The MerR family transcriptional regulator from Nonomuraea muscovyensis posed a problem of mixed chemistry. Its site combined a helical patch of leucines and isoleucines with nearby charged residues and a short loop, so a binder had to cover greasy surface while accommodating polar groups around it.

Target sequence: MEQVADQLGTATEIARALHGLCANLTPAMIRGYAHRGHMVNRGHDKTGRPLYRVGDVLDLLIEKIAG

Starting binder, a 116-residue nanobody: QVQLQESGGGLVQAGGSLRLSCVASGRDASDWPIVWFRQAPGKERKFVAAILGGILHYAESVKGRFTISRDNAKNTVHLQMNSLKPEDTAVYYCHSFKNLGTPHYWGKGTQVTVSS

Predicted complex (target, then binder):
């Protein structure tokens, strides 16, 4: 099932969705990126958990590829 | 082990379209991530578009104009490039890997030139 990277998810959901790409990517690392200002919180789910854009996480990972 | 071959580049007028293909050869490479990068003369290599498992991702500069897709049951990925602009002129590279911690593979590149 193809998804657009503009979708939002919690840190846990994104870590799961990207597990095959980067098994070492944890929810804590994603939250850390946001805390350090590398990406922004895009809202909250119904239970108050922060949401992040999948594409923002991917941009950080892809930056490491390009060097 | 894995070889990547780009094709479909060429010369086109602004507003035109091109369709690039990336063929991955090698056992077990058919569903691997494919990432397109491009490099204009004197500039660093930049991300264009990617298909990563079930996720499609695009650079902001190409959203709405470029579409990445994968052939069913095949190890070929396409980049449909519409509404081309002179700033899209670059060598386009196909890139693949099993995951970020494994060996990475690059194609030789295919030239895209968009004239005004």
């Amino acid at each position: 099932m193809e998804q657009v990277a503009d979708q939002l998810g919690t840190a846990t959901e994104i870590a799961r969705a990207l597990h095959g790409l980067c098994a070492n990517l944890t929810p804590a690392m994603i939250r850390g990126y946001a805390h350090r200002g590398h990406m922004v919180n895009r809202g909250h789910d119904k239970t108050g958990r922060p949401l992040y854009r999948v594409g923002d996480v991917l941009d950080l990972l892809i930056e490491k590829i390009a060097g | 082990q894995v070889q990547l071959q780009e094709s479909g580049g060429g010369l086109v007028q602004a507003g035109g379209s091109l369709r690039l293909s990336c063929v991955a050869s090698g056992r077990d490479a058919s569903d691997w991530p494919i990432v397109w990068f491009r490099q204009a003369p004197g500039k660093e290599r930049k991300f264009v578009a990617a298909i990563l498992g079930g996720i499609l991702h695009y650079a902001e500069s190409v959203k709405g104009r470029f579409t990445i897709s994968r052939d069913n049951a095949k190890n070929t990925v396409h980049l449909q490039m519409n509404s081309l602009k002179p700033e899209d002129t670059a060598v386009y590279y196909c890139h693949s890997f099993k995951n970020l911690g494994t060996p990475h593979y690059w194609g030789k590149g295919t030239q895209v030139t968009v004239s005004s």

All structures and binding outcomes here were computed, and none was measured. Numbering runs sequentially along each chain and follows no antibody scheme.

In the starting model, the binder's framework residues Phe37 and Phe47 lay against target Ile62, CDR2 reached target Ala5 and Leu58, and CDR3 spanned target Leu21 and Ile65. Each step mutated the current lead, meaning the best design so far, and was judged against it.

## Step 1: Leu100 to Gly

Mutating Leu100 to Gly in CDR3 yielded a looser predicted binder. The leucine had nestled among target Leu21, Cys22, Leu61 and Ile65, with a main-chain hydrogen bond to Leu21. The variant could not be placed reliably, but glycine presumably left that hydrophobic patch uncovered and made the loop more flexible.

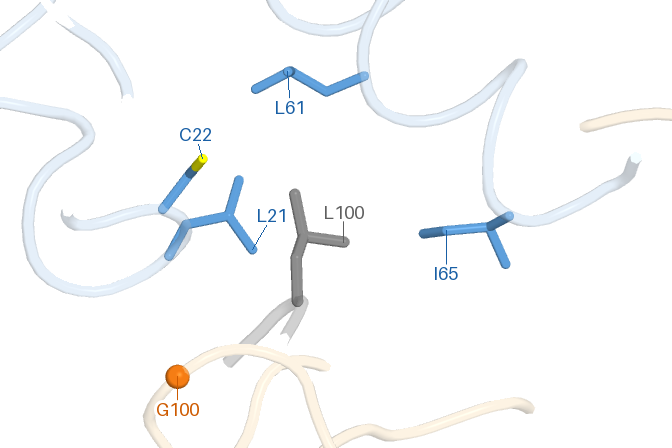
Binder Leu100 to Gly is overlaid on the earlier pose, with the old side chain gray, the new residue orange and target Leu21, Cys22, Leu61 and Ile65 blue. In every panel, a dashed line is a polar contact in that particular model; a bond that most other predictions lack is treated as absent in the text.

## Step 2: His95 to Phe and Phe97 to Leu

Introducing His95 to Phe and Phe97 to Leu into CDR3 lowered the predicted affinity. Both original residues had rested on target Ile65, and Phe97 also met target Leu21. No dependable pose emerged, and this step alone could not divide the blame between the mutations.

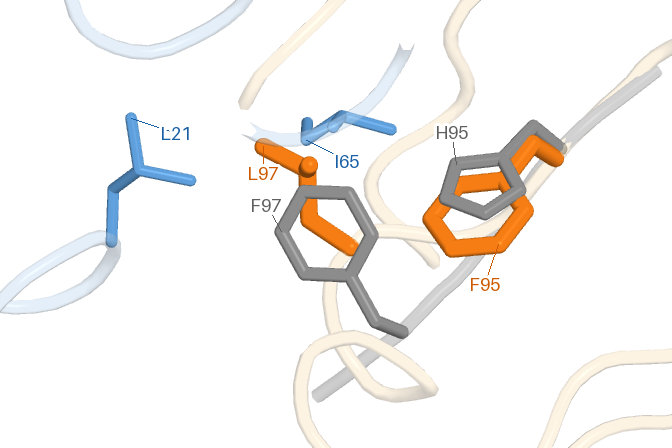
Binder His95 to Phe and Phe97 to Leu are overlaid on the earlier pose beside target Leu21 and Ile65.

## Step 3: Phe97 to Leu

With Phe97 to Leu alone, affinity was estimated to be lower than that of the current lead. The leucine kept target Ile65 and reached Ile62, but neither it nor binder Leu52 still touched target Leu21. The aromatic ring may have seated the binder in a way that a smaller aliphatic group could not.

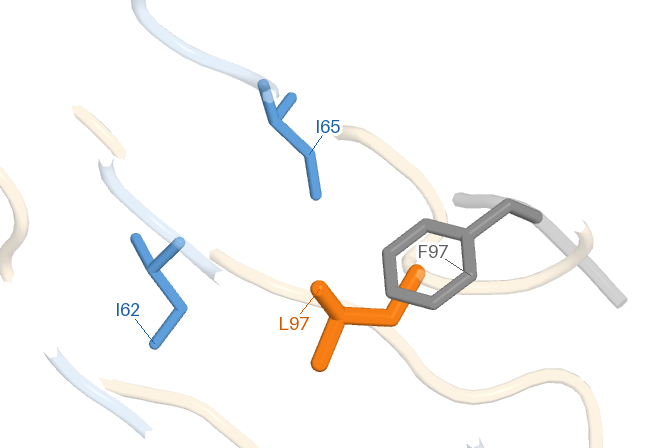
Binder Phe97 to Leu is shown by target Ile62 and Ile65, with the old binder superposed on the new pose.

## Step 4: Leu56 to Phe and Phe97 to Trp

For Leu56 to Phe in CDR2 together with Phe97 to Trp, the computed change in binding was a large decrease. Leu56 had only grazed target Gln3 and Ala5, whereas Phe97 lay against target Leu21 and Ile65. Tryptophan may have been too bulky, but paired mutations and an uncertain pose left the cause open.

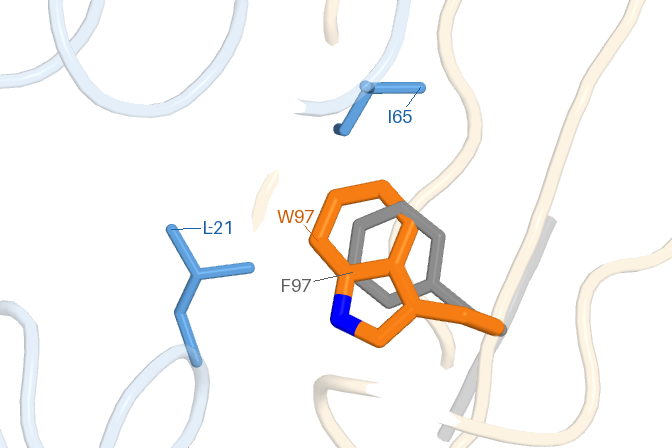
Binder Phe97 to Trp is overlaid on the earlier pose near target Leu21 and Ile65.

## Step 5: Gly101 to Glu

With Gly101 to Glu in CDR3, the binder was predicted to outperform the current lead. Glycine had made no lasting contact. Glutamate lay against target Cys22 and Asn24, hydrogen bonding to Asn24 and to the backbone of Ala23 and Asn24. A carboxylate suits a loop's exposed amide groups, which probably explained the gain. The mutation was carried forward.

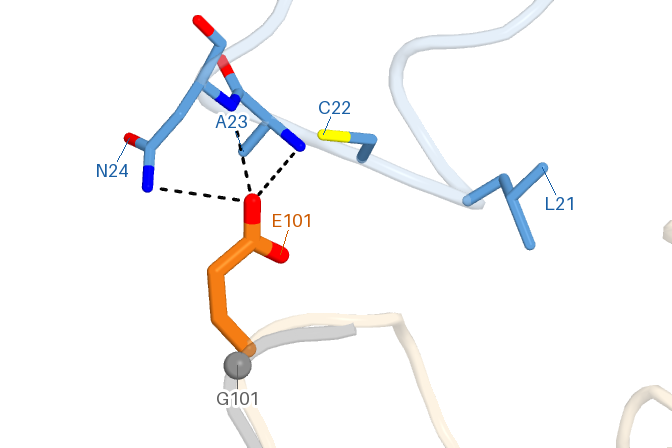
Binder Gly101 to Glu is shown beside target Leu21, Cys22, Ala23 and Asn24.

## Step 6: Leu100 to Pro

After Leu100 to Pro, the binder ended up binding far worse in the prediction, with no trustworthy pose. Proline lacks an amide hydrogen and restricts the backbone, so it may have disrupted the main-chain bond to target Leu21 as well as giving up leucine's reach toward target Leu61 and Ile65.

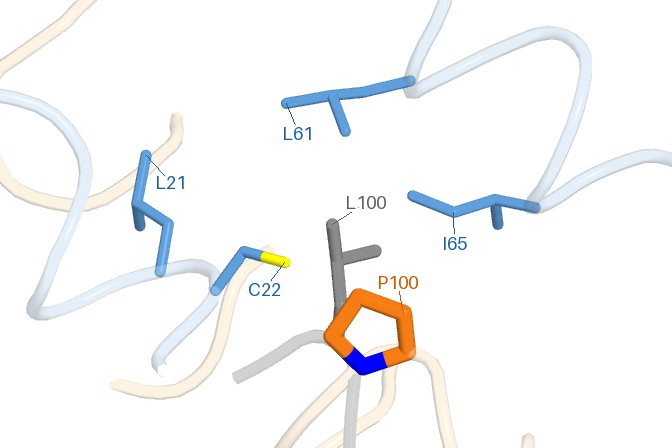
Binder Leu100 to Pro is shown with target Leu21, Cys22, Leu61 and Ile65.

## Step 7: Leu56 to Ile

Leu56 to Ile yielded a binder modelled as roughly equivalent to the current lead, and was not kept. Isoleucine settled against target Gln3, where leucine had only brushed Gln3 and Ala5. Hydrophobic contact with a polar residue at the rim apparently added little.

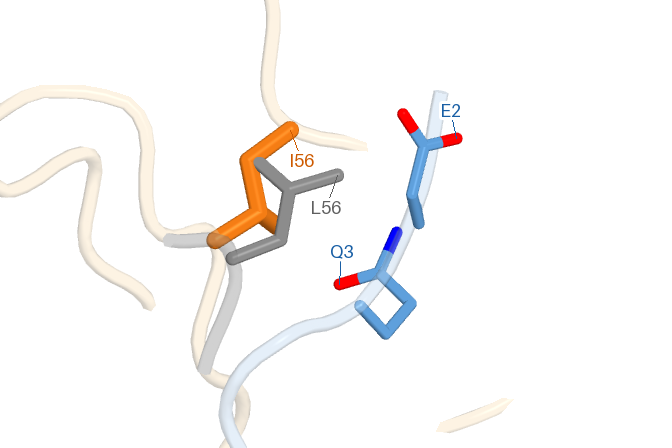
Binder Leu56 to Ile is shown near target Glu2 and Gln3.

## Step 8: Leu100 to Gln

Introducing Leu100 to Gln sharply lowered the expected affinity and left the binding pose unresolved. Glutamine is close to leucine in size, so the likely problem was polarity: the side chains of target Leu21, Leu61 and Ile65 offered no hydrogen bonds to repay an amide for leaving water.

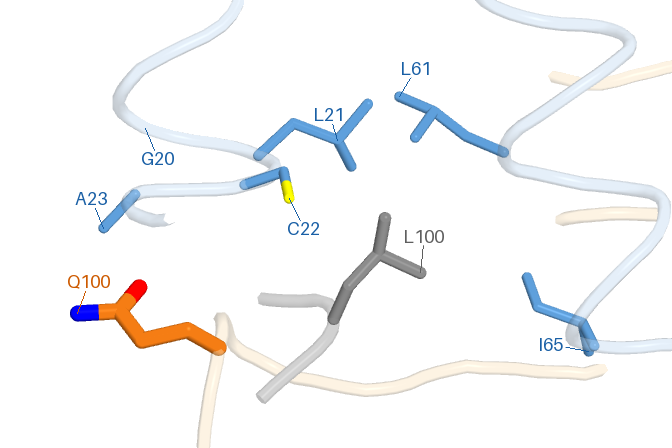
Binder Leu100 to Gln is overlaid on the earlier pose among target Gly20 through Ala23, Leu61 and Ile65.

## Step 9: Glu101 to Val

The Glu101 to Val variant's affinity was estimated to be far below that of the current lead. Valine only skimmed target Asn24, and glutamate's hydrogen bonds to target Ala23 and Asn24 were gone. This suggested that the loop rewarded a polar partner more than added bulk.

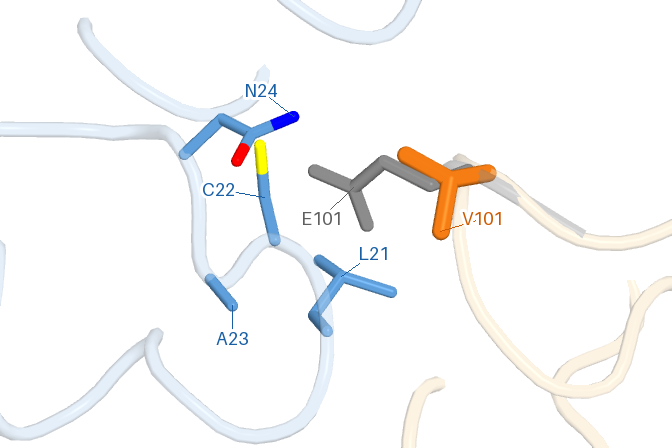
Binder Glu101 to Val is shown beside target Leu21 through Asn24.

## Step 10: Gly54 to Ser

For Gly54 to Ser in CDR2, the computed change in binding was essentially none, and glycine stayed. Neither residue held a steady contact with the target, so the added hydroxyl seemed to have nothing to engage.

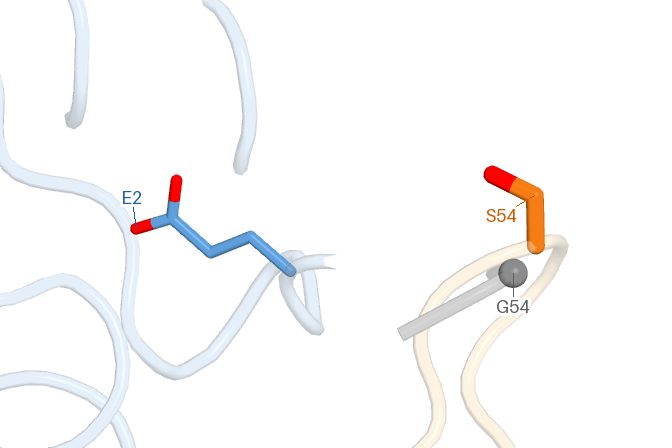
Binder Gly54 to Ser is shown with target Glu2.

## Step 11: Pro33 to Lys and Lys98 to Ser

With Pro33 to Lys in CDR1 and Lys98 to Ser in CDR3, the binder roughly matched the current lead in predicted binding. Proline had scarcely reached target Leu21, while the new lysine leaned on it and hydrogen bonded to the backbone of target Gly20. Binder position 98 only grazed Gly20 either way. The added contacts brought no evident benefit, and neither mutation was retained.

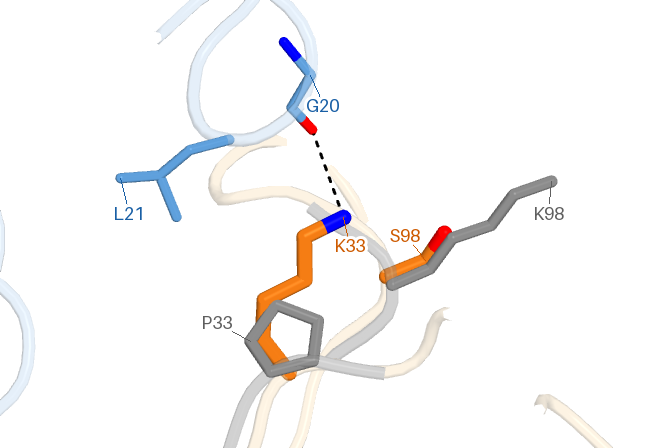
Binder Pro33 to Lys and Lys98 to Ser are shown near target Gly20 and Leu21.

## Step 12: His57 to Asn

His57 to Asn in CDR2 left the design with far worse predicted binding. Histidine had fitted against target Ala5, Gly55 and Leu58 while hydrogen bonding to target Asp59 and the Gly55 backbone. The variant had no reliable placement. Asparagine can also form hydrogen bonds, but probably lacked the reach and ring surface to do both jobs.

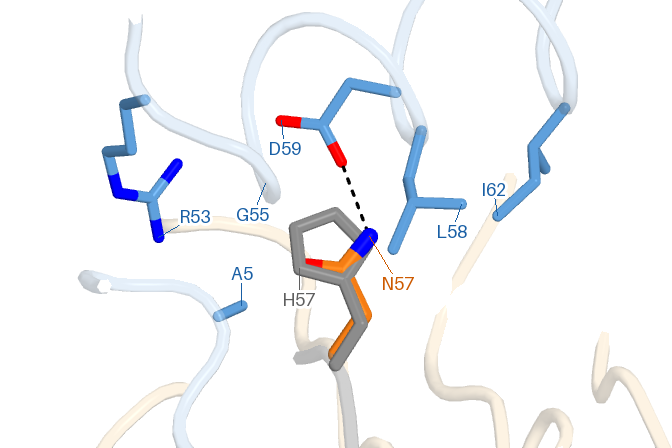
Binder His57 to Asn is shown among target Ala5, Arg53, Gly55, Leu58, Asp59 and Ile62.

## Step 13: Glu101 to His

Glu101 to His yielded a looser binder in the model. Histidine still touched and hydrogen bonded to target Asn24, but lost the contact with target Cys22 and the bonds to the loop's backbone. Keeping some polar contact may explain why it cost less than valine.

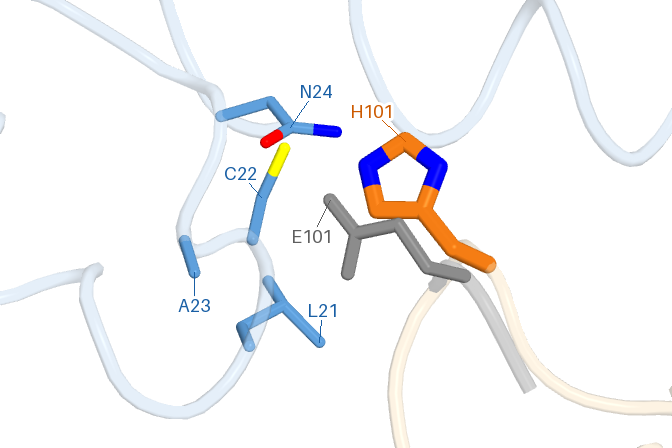
Binder Glu101 to His is shown beside target Leu21 through Asn24.

## Step 14: Gly54 to Asn and Asn99 to Thr

Introducing Gly54 to Asn in CDR2 and Asn99 to Thr in CDR3 raised the predicted affinity, and both were carried forward. Asn54 just reached target Val4, where glycine had no stable contact. Thr99 lightly touched target Gly20 and Leu21, replacing asparagine's firmer contact with Leu21. These contacts did not explain the gain, and neither mutation was tested alone.

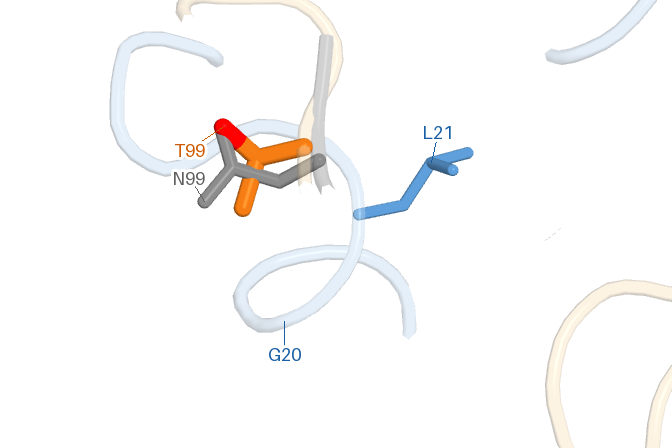
Binder Asn99 to Thr is shown near target Gly20 and Leu21.

## Step 15: Leu52 to Gly and Leu100 to Ile

Affinity with Leu52 to Gly in CDR2 and Leu100 to Ile was estimated to be far lower than that of the current lead. Leu52 had bridged target Leu21 and Leu58, and Leu100 had covered the neighbouring hydrophobic patch. No convincing pose was found. Losing the bridge, fitting isoleucine's branched shape poorly, or both could have been responsible.

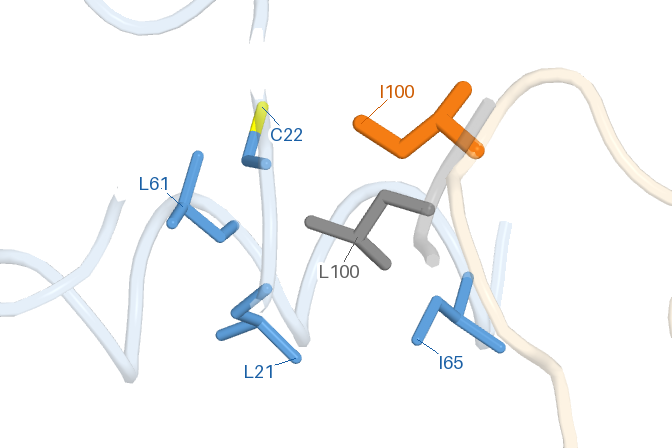
Binder Leu100 to Ile is overlaid on the earlier pose with target Leu21, Cys22, Leu61 and Ile65.

## Step 16: Leu100 to Phe

For Leu100 to Phe, the computed change in binding was an increase, and the variant became the current lead. Phenylalanine preserved leucine's contacts, including the main-chain bond to target Leu21, and extended to target Ile62. Elsewhere, binder Ile55 gained target Leu58 and binder Phe97 lost Leu21. The larger nonpolar ring probably covered the patch more completely.

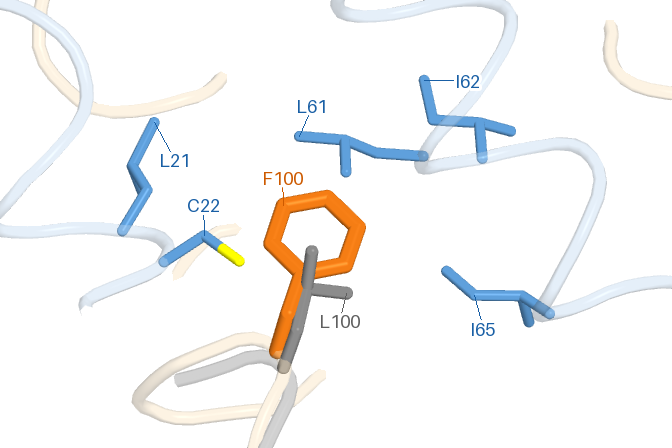
Binder Leu100 to Phe is shown among target Leu21, Cys22, Leu61, Ile62 and Ile65.

## Step 17: Thr99 to Phe

With Thr99 to Phe in place, the binder was predicted to fall far short of the current lead. Threonine had merely brushed target Gly20 and Leu21, but the new ring took up target Leu21, Cys22, Leu61, Ile62 and Ile65, the patch that binder Phe100 had occupied. Phe100 now met target Asn24, binder Phe37 lost target Ile65, and binder Ile55 lost target Ala5 and Leu58. The adjacent rings seemingly competed for one site and shifted the interface.

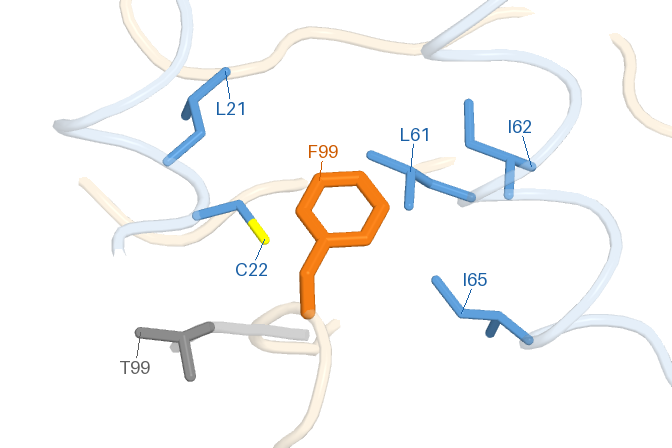
Binder Thr99 to Phe is shown with target Leu21, Cys22, Leu61, Ile62 and Ile65, with the old binder superposed on the new pose.

## The resulting design

The best design carried Gly54 to Asn, Asn99 to Thr, Leu100 to Phe and Gly101 to Glu. It was predicted to bind far better than the start, and its interface was modelled with confidence.

Final sequence: QVQLQESGGGLVQAGGSLRLSCVASGRDASDWPIVWFRQAPGKERKFVAAILGNILHYAESVKGRFTISRDNAKNTVHLQMNSLKPEDTAVYYCHSFKTFETPHYWGKGTQVTVSS

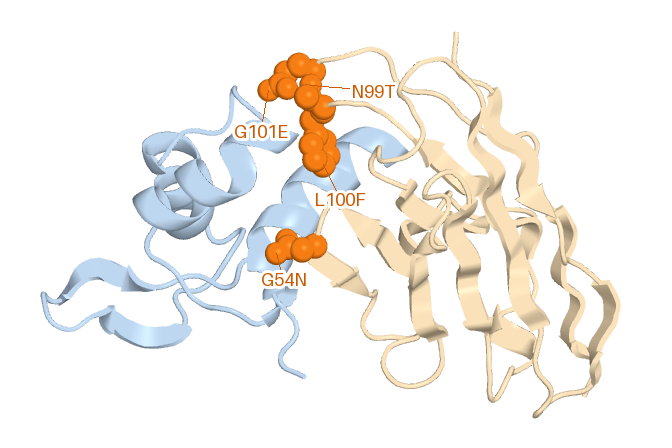
The whole final complex is shown with the target pale blue, the binder pale orange and the side chains that differ from the start as orange spheres.

## What this target wanted

The predictions favored a hydrophobic centre with well-matched polar contacts at its edges. Binder position 100 did best with a large nonpolar side chain, phenylalanine ahead of leucine, against target Leu21, Cys22, Leu61, Ile62 and Ile65. Position 101 favored glutamate bonded to the backbone of target Ala23 and Asn24. Position 57 preferred histidine to asparagine beside target Asp59, and position 97 preferred phenylalanine to leucine against target Ile65.

Binder Phe37, Phe47, His95, His104 and Trp106 completed the cover over target Ile62 and Ile65, while binder Leu52 and Ile55 met target Leu58, although none of these was mutated alone. Single mutations at peripheral binder positions 54 and 56 made little difference.

The predictions disfavored glycine, proline or glutamine at binder position 100, valine or histidine at 101, and a phenylalanine at 99 that could compete with Phe100 for the same patch.